A lone arginine stood out among the mostly hydrophobic and uncharged polar residues of a site on a WGR domain-containing protein from Cyanobacteriota. This patch of strands and loops was the target for a 118-residue nanobody. All structures and binding effects described here were computed estimates, which only experiments could confirm.

Target sequence: MTSYTISQNSSQLYKNYLIVTRFARAWWWATVIDPSGIELTQGIFCHAEGQSSPREAIERAQRDIDTFDRHQGFYSSGH

Starting nanobody: EVQLQASGGGLVQPGGSLRLSCAASGITSHILLISWYRQAPGKQREVVATINGDYIIDYQDSVEGRFTISRDMAKNTVYLQMNSLKPEDTAVYFCNALLTGDGPRIYWGQGTQVTVSS

A model of the two together, with the target as the first chain:
């Protein structure tokens, strides 16, 4: 057994985004990776505060993705 | 100097099987997630399958039931067993790793070509 710390997170696909939780500095955070494999770290994905559970971190990330997709759909829809 | 090496691609007939390997070296922090992506000609890269350290696995709908991702923790190697291959699976396949450290880091391996044709 080489490292059990790799196994301390949750992950899921959400609308072809990857959401990966991690525990850091006493809080839960979510890493969001877009469908092409690029980590999203700016704007609405940038948070100053962590969450008290991995579930809450995932739910925040899902809301961020929903907002981001809405802006991407608007931007790409005809401008 | 993290390095990922994807291998095992080739030419197969429809209905055939291939096993891809993604070997990681130079790892200095913990791995949060290992993923397989593919890119077909003229298309955007897309996630195919992922596995984390708790063996939580996700598949793209189009491959679920046909592809199986697995992990050998002792070797830092992830496999993608591809069965019942179809022409639409033709693509360059890439692995990547999301690591911890002073913040998450994403590393990509070089791709391996999978071609499914009669």
């Amino acid at each position: 057994m080489t490292s059990y710390t790799i196994s301390q997170n949750s992950s899921q696909l959400y609308k072809n985004y990857l959401i990966v939780t991690r525990f850091a500095r006493a809080w839960w955070w979510a890493t969001v990776i877009d469908p092409s494999g690029i980590e999203l770290t700016q704007g609405i994905f940038c948070h100053a505060e962590g969450q008290s559970s991995p579930r809450e971190a995932i739910e925040r990330a899902q809301r961020d993705i929903d907002t981001f997709d809405r802006h991407q759909g608007f931007y790409s829809s005809g401008h | 100097e993290v390095q990922l090496q994807a291998s095992g691609g080739g030419l197969v007939q429809p209905g055939g099987s291939l096993r891809l390997s993604c070997a990681a070296s130079g790892i200095t922090s913990h791995i949060l997630l290992i993923s397989w992506y593919r890119q077909a000609p003229g298309k955007q890269r897309e996630v195919v399958a992922t596995i984390n350290g708790d063996y939580i696995i996700d598949y793209q709908d189009s491959v679920e039931g046909r592809f199986t991702i697995s992990r050998d923790m002792a070797k830092n190697t992830v496999y993608l067993q591809m069965n019942s291959l179809k022409p639409e699976d033709t693509a360059v396949y890439f692995c990547n790793a999301l690591l911890t450290g002073d913040g998450p880091r994403i590393y990509w391996g070089q791709g391996t070509q999978v071609t499914v044709s009669s």

Numbering ran sequentially along each chain, with no antibody scheme, and residues below belong to the nanobody unless marked as the target's. Each design was made from, and compared with, the best one so far, called the parent sequence.

The first design was L32→Y/G53→F. In CDR1, L32 had rested against target V20, while G53 in CDR2 had no regular partner. The computed result was weaker binding, and the parent sequence was kept. The variant could not be placed reliably on the target, so its contacts were unknown, although two added aromatic rings may have crowded the interface.

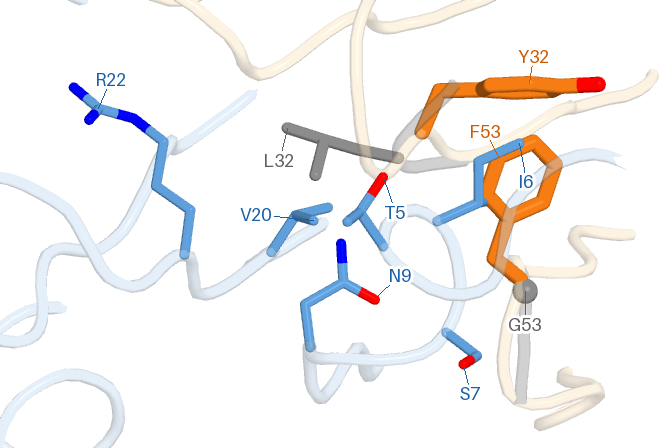
L32→Y/G53→F laid onto the parent's pose, with old side chains in gray, new ones in orange and target residues, including N9, V20 and R22, in blue. In every panel, a dashed line is a polar contact in that particular model; a bond that most other predictions lack is treated as absent in the text.

N52→P/G53→R changed that glycine along with its neighbor N52, which had hydrogen-bonded to target S11. Once both mutations were introduced, the predicted interaction weakened. No trustworthy pose emerged. Proline lacks asparagine's polar side chain and restricts the backbone, but the arginine could equally have been responsible.

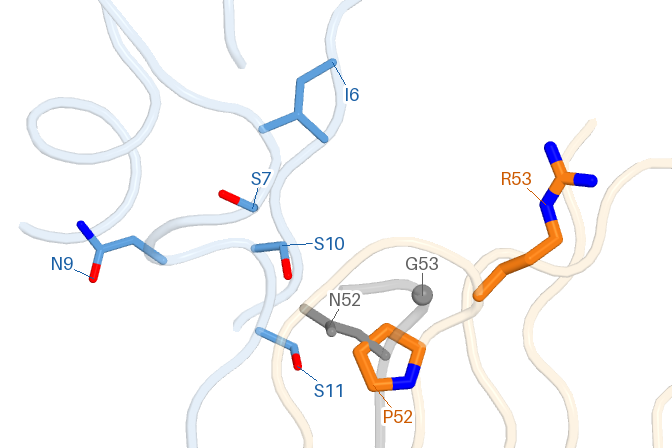
N52→P/G53→R beside target N9, S10 and S11.

In D58→N/I106→Q, the original CDR2 aspartate had lain against target Q12 and L13, and the CDR3 isoleucine against target I33 and E39. The prediction marked this as probably a better binder, and it became the parent sequence. N58 kept the packing and added hydrogen bonds to target S11, including its backbone, while N52 lost its own bond to that serine. Q106 bonded to the backbone of target G37. Amides can both donate and accept hydrogen bonds, which plausibly suited these polar groups, though neither mutation could be credited alone.

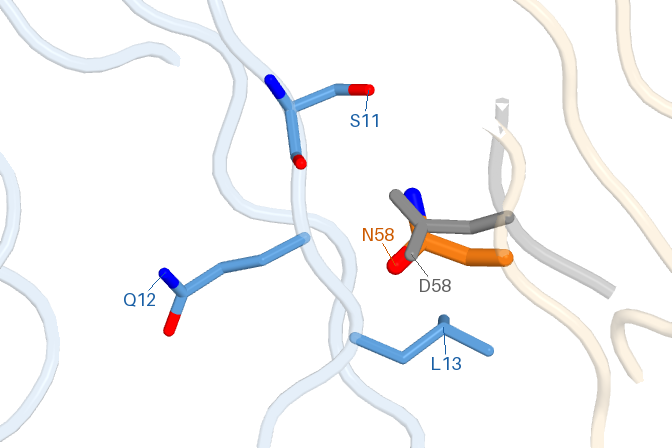
D58→N with target S11, Q12 and L13.

Q106→V then replaced the glutamine that bonded to target G37. This variant was expected to bind more weakly than its parent. Valine only grazed target I33, G37 and E39, and a backbone hydrogen bond between framework V47 and target P35 also disappeared. Position 106 seemed to benefit from a polar tip long enough to reach the target's backbone.

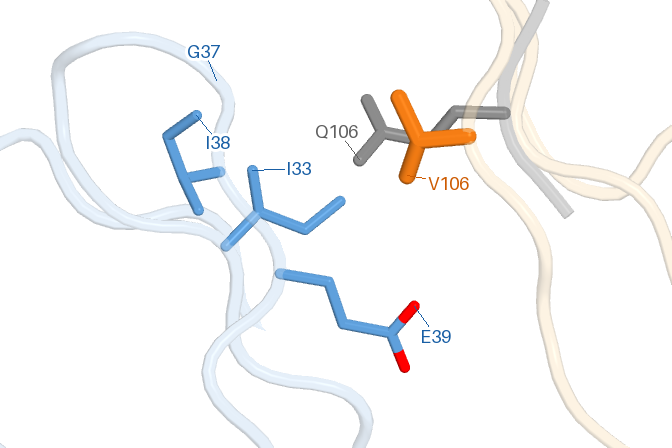
Q106→V near target I33, G37, I38 and E39.

G53→H/D54→Y altered two CDR2 residues, of which G53 had no consistent contact and D54 only brushed target Q8 and N9. According to the prediction, the pair made the nanobody worse at holding the target. Y54 nevertheless packed against target N9 and bonded to the backbone of target I6, while H53 found no partner. These contacts did not explain the decline, though losing glycine's flexibility was one possible cause.

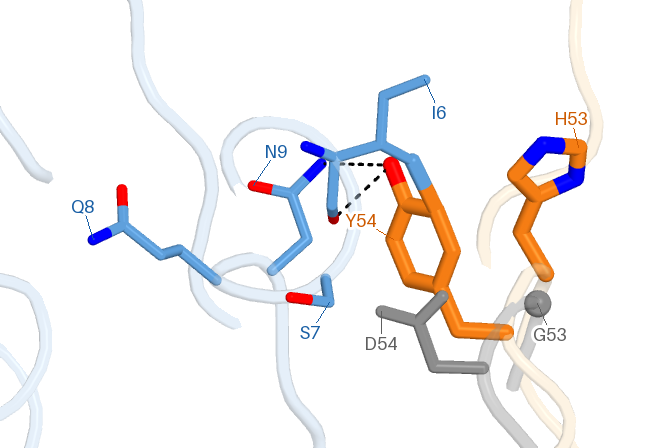
G53→H/D54→Y alongside target I6, S7, Q8 and N9.

H30→R/N58→L replaced a CDR1 histidine with no lasting contact and the asparagine that bonded to target S11. Weaker binding was computed for this design. R30 skimmed target Q8, and L58 still lay against target Q12 and L13 but made no hydrogen bonds. Packing was also lost between L33 and target L18, and between P104 and target R22. The missing bonds to the serine were a likely cost, although the arginine may have contributed.

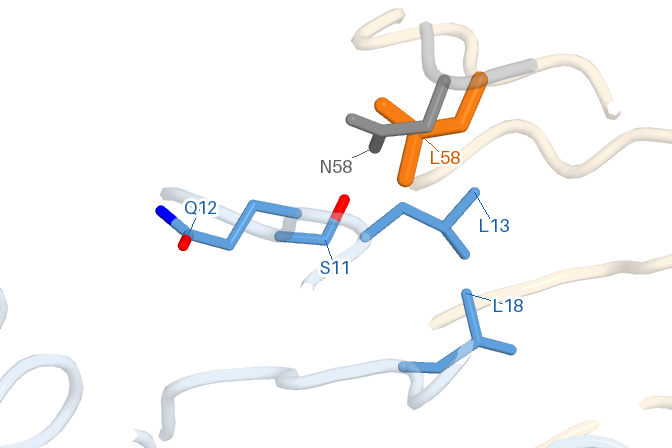
N58→L with target S11, Q12, L13 and L18.

D102→R reversed the charge of a CDR3 residue that made no stable contact. With the mutation in place, the modelled interaction persisted essentially unaltered, and the parent sequence stayed. The arginine found no partner either, suggesting that this position lay too far from the target for its charge to matter.

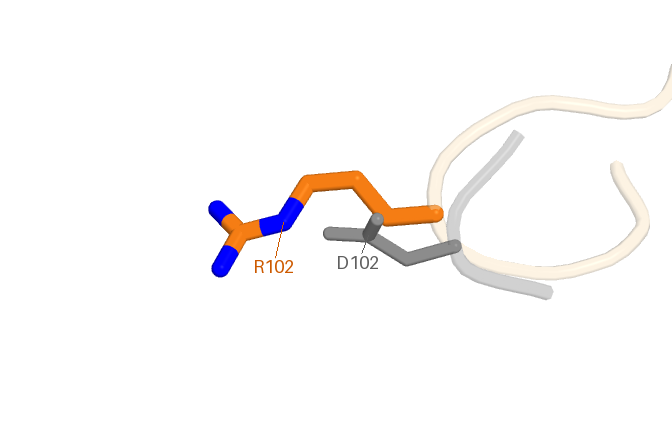
D102→R, with no target residue close enough to be drawn.

H30→L/L98→G changed the unengaged H30 together with L98, a CDR3 residue that had leaned on target V20. The calculation flagged it as probably a worse binder. It gave no dependable pose, but glycine would have stripped away a hydrophobic contact and might have loosened the loop. The effect of L30 could not be separated out.

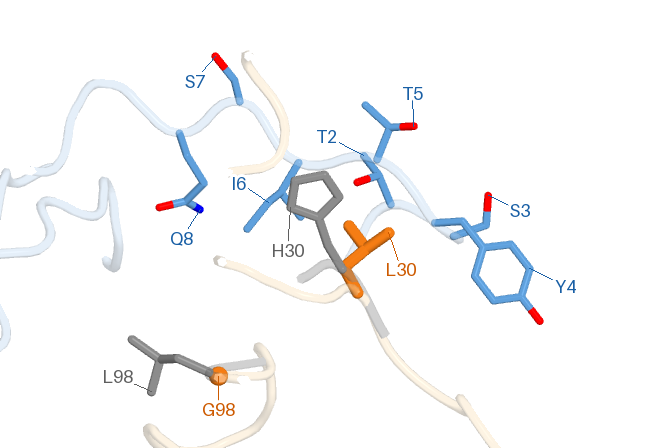
H30→L/L98→G, with the target stretch from T2 to Q8.

In L33→R/D102→S, the CDR1 leucine had packed against target L18, whereas D102 had no regular partner. The expectation for this variant was weaker binding than for the parent sequence. Its placement on the target was uncertain. Since position 102 had already tolerated a charge reversal, suspicion fell on R33, which would have pushed a charge into a hydrophobic patch.

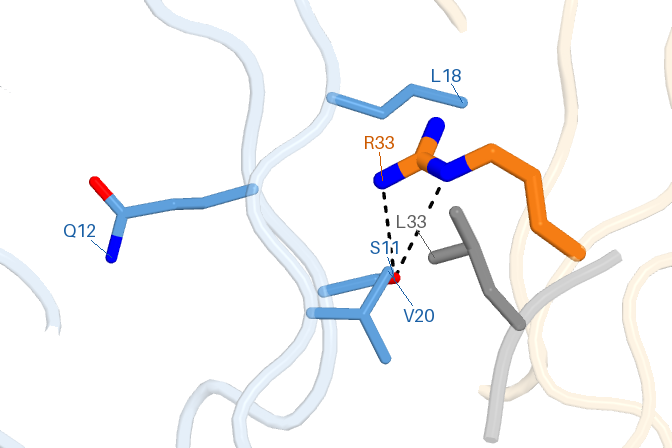
L33→R near target S11, Q12, L18 and V20.

S35→D/D54→G mutated two lightly engaged residues, S35 of CDR1 near target L18 and D54 near target Q8 and N9. By the prediction, this made the nanobody far worse at holding the target. No reliable complex was obtained. An aspartate beside a leucine could have lost contact with water without gaining a polar partner, but this design alone could not assign the blame.

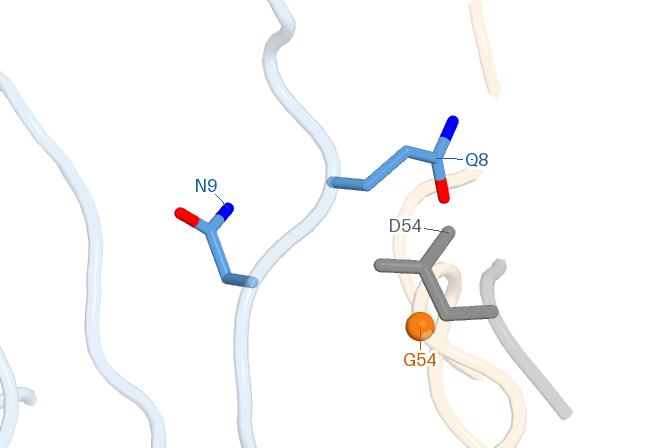
D54→G laid onto the parent's pose, beside target Q8 and N9.

N52→D changed an asparagine that, in the current parent, made only glancing contact with target N9, S10 and S11. Tighter binding was computed, and the mutation was carried forward. D52 packed against target N9 and S11 and hydrogen-bonded to that serine, including its backbone. N58 gave up its own bond to that backbone, while L33 gained contact with target V20. A carboxylate is a strong hydrogen-bond acceptor, and it probably suited the serine's hydroxyl and backbone NH better than the similarly sized amide had.

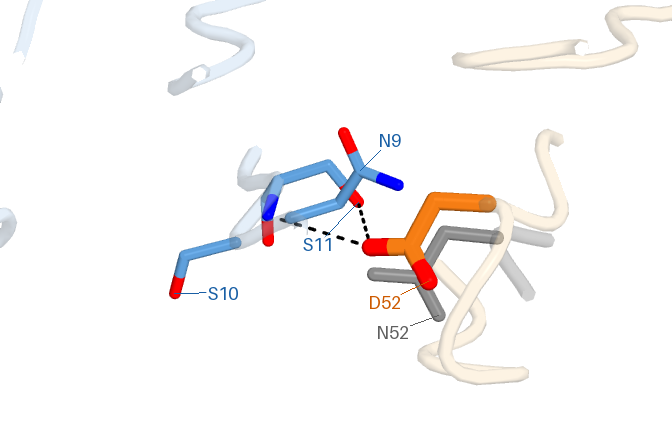
N52→D with target N9, S10 and S11.

D54→T followed. In the new parent sequence, D54 bonded to target S7 and to the backbone of target Q8 and N9, and also packed against the latter. Once threonine was introduced, the predicted interaction remained about the same, so the mutation was not kept. T54 held no steady contact at all. The aspartate's bonds may have been worth little more than the bonds to water they replaced.

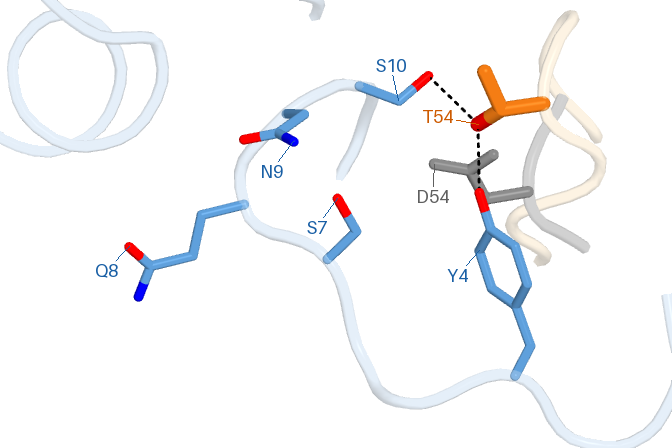
D54→T near target S7, Q8, N9 and S10.

T100→D placed an acid at a CDR3 position where threonine had no persistent contact. The design was predicted to be a better binder and became the parent sequence. D100 formed a salt bridge with target R22, the site's lone arginine. Because this was a single mutation, the new charge pair was the likely source of the gain.

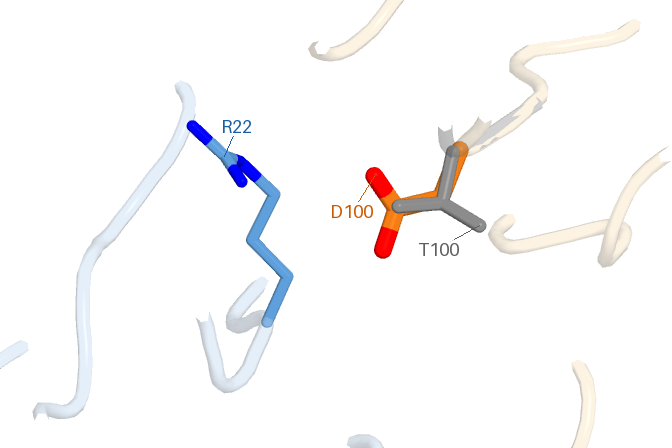
T100→D and target R22.

L33→F enlarged the leucine that sat against target L18. Compared with its parent, this variant was expected to bind far more weakly. F33 touched both target L18 and V20, but D52 lost its bond to the backbone of target S11. The ring may have been too bulky to let CDR2 settle, so that extra hydrophobic contact came at the expense of the overall fit.

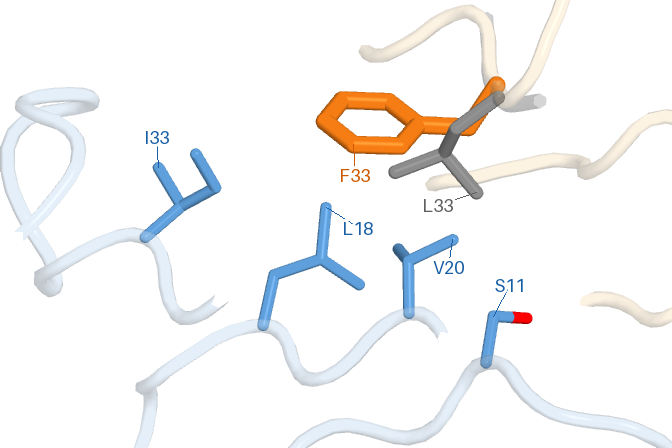
L33→F among target S11, L18, V20 and I33.

In D54→G/I56→T, the aspartate had packed against target N9 and bonded to its backbone, while I56, also in CDR2, had lightly touched target N9, S10 and S11. According to the prediction, the pair made the nanobody better at holding the target, and both mutations were kept. G54 formed a backbone-to-backbone hydrogen bond with target N9, and T56 just reached target S11. L32 gained packing and a backbone bond with target N9, and D52 met target S10, although L98 lost contact with target I33.

Smaller residues may have let the loop sit closer, but their separate effects were unknown. The result also pointed to S35→D as the likelier problem in the earlier design containing G54, although the parent sequence had changed since then.

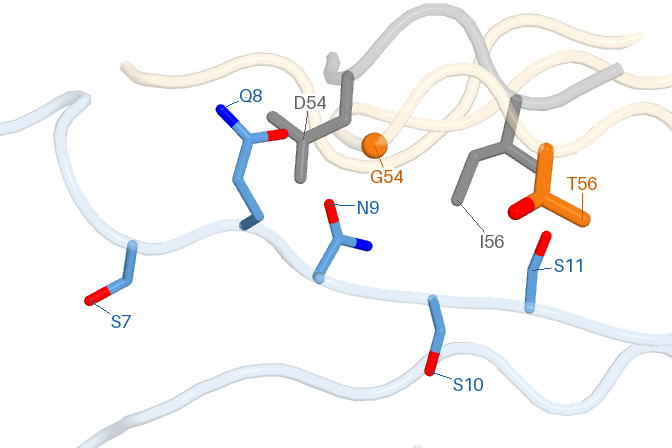
D54→G/I56→T along the target stretch from S7 to S11.

Y59→H exchanged a CDR2 tyrosine at the fringe of target L13. Computed binding was practically unaltered, and the tyrosine was retained. Histidine made the same faint contact, so neither ring appeared to contribute much.

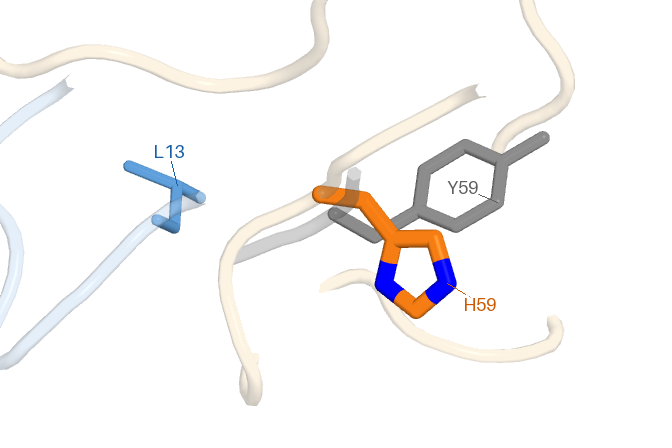
Y59→H beside target L13.

L32→I altered a leucine that now packed against target N9 and R22 and bonded to the former through its backbone. Once the isomer was introduced, the modelled interaction weakened. I32 merely brushed target N9 and V20. Contacts of L33 with target V20 and D52 with target S10 vanished, as did a bond from the G53 backbone to target N9. Branching closer to the backbone probably disturbed the seating of both loops.

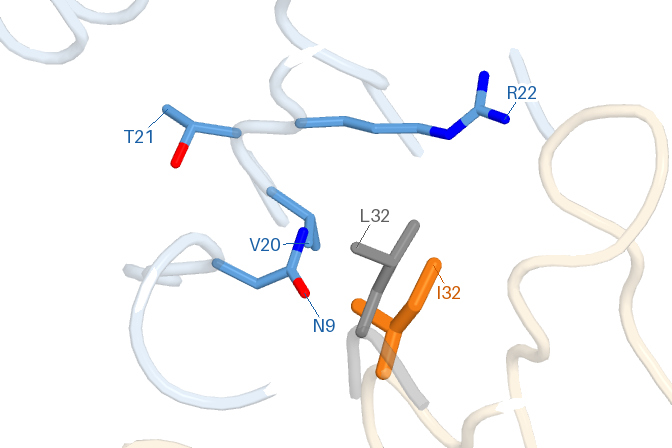
L32→I with target N9, V20, T21 and R22.

L32→Y, this time alone, replaced the same leucine lying against target N9 and R22. The variant was expected to bind far more weakly than the parent sequence. Tyrosine still packed against both residues, but the backbone bonds from positions 32, 53 and 54 to target N9 were gone, along with the contact between L33 and target V20. The larger ring seemed to prop the surfaces apart.

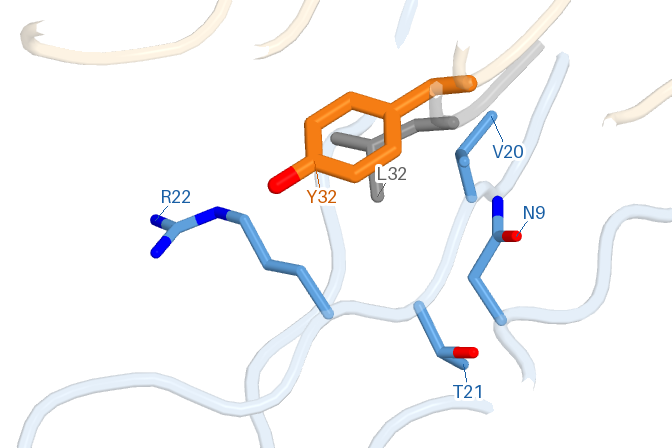
L32→Y with target N9, V20, T21 and R22.

The best design overall was therefore N52→D/D54→G/I56→T/D58→N/T100→D/I106→Q. It was predicted to bind far better than the starting nanobody, with a confidently modelled interface.

Final sequence: EVQLQASGGGLVQPGGSLRLSCAASGITSHILLISWYRQAPGKQREVVATIDGGYTINYQDSVEGRFTISRDMAKNTVYLQMNSLKPEDTAVYFCNALLDGDGPRQYWGQGTQVTVSS

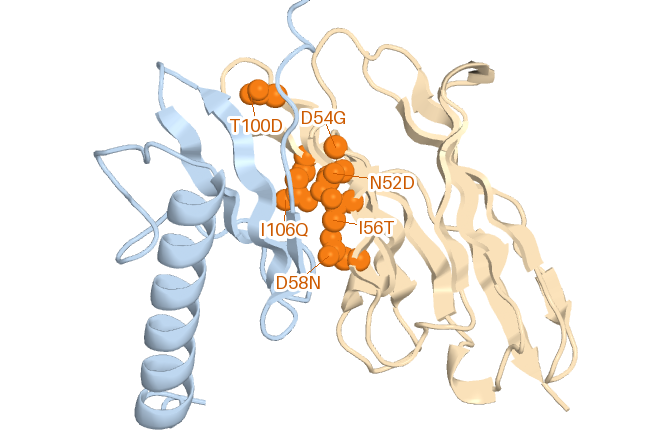
The whole final complex, with the target in pale blue, the nanobody in pale orange and side chains that differ from the start as orange spheres.

Taken together, the predictions favored a compact, polar CDR2 along target N9 to L13. That meant aspartate at 52 and asparagine at 58 to engage target S11, and glycines at 53 and 54 bonding through their backbones to target N9, though the gains with N58, G54 and T56 came only in pairs. In CDR1 they favored leucine at 32, against target N9 and R22, and at 33, which joined T50 and L98 over the hydrophobic patch of target L18 and V20. In CDR3 they favored an acid at 100 facing target R22 and glutamine at 106 reaching the backbone of target G37, while framework Y37, R45, V47 and W108 held the target loop from P35 to G37.

The predictions disfavored aromatic rings at 32 or 33, isoleucine at 32 and valine at 106. On the weaker evidence of paired mutations, they also argued against replacing G53, putting a charge at 33 or 35, proline at 52 or leucine at 58, and removing the L98 side chain. The single changes at 59 and 102 made little difference. Overall, predicted binding benefited more from well-matched polar groups and a close backbone fit than from added bulk.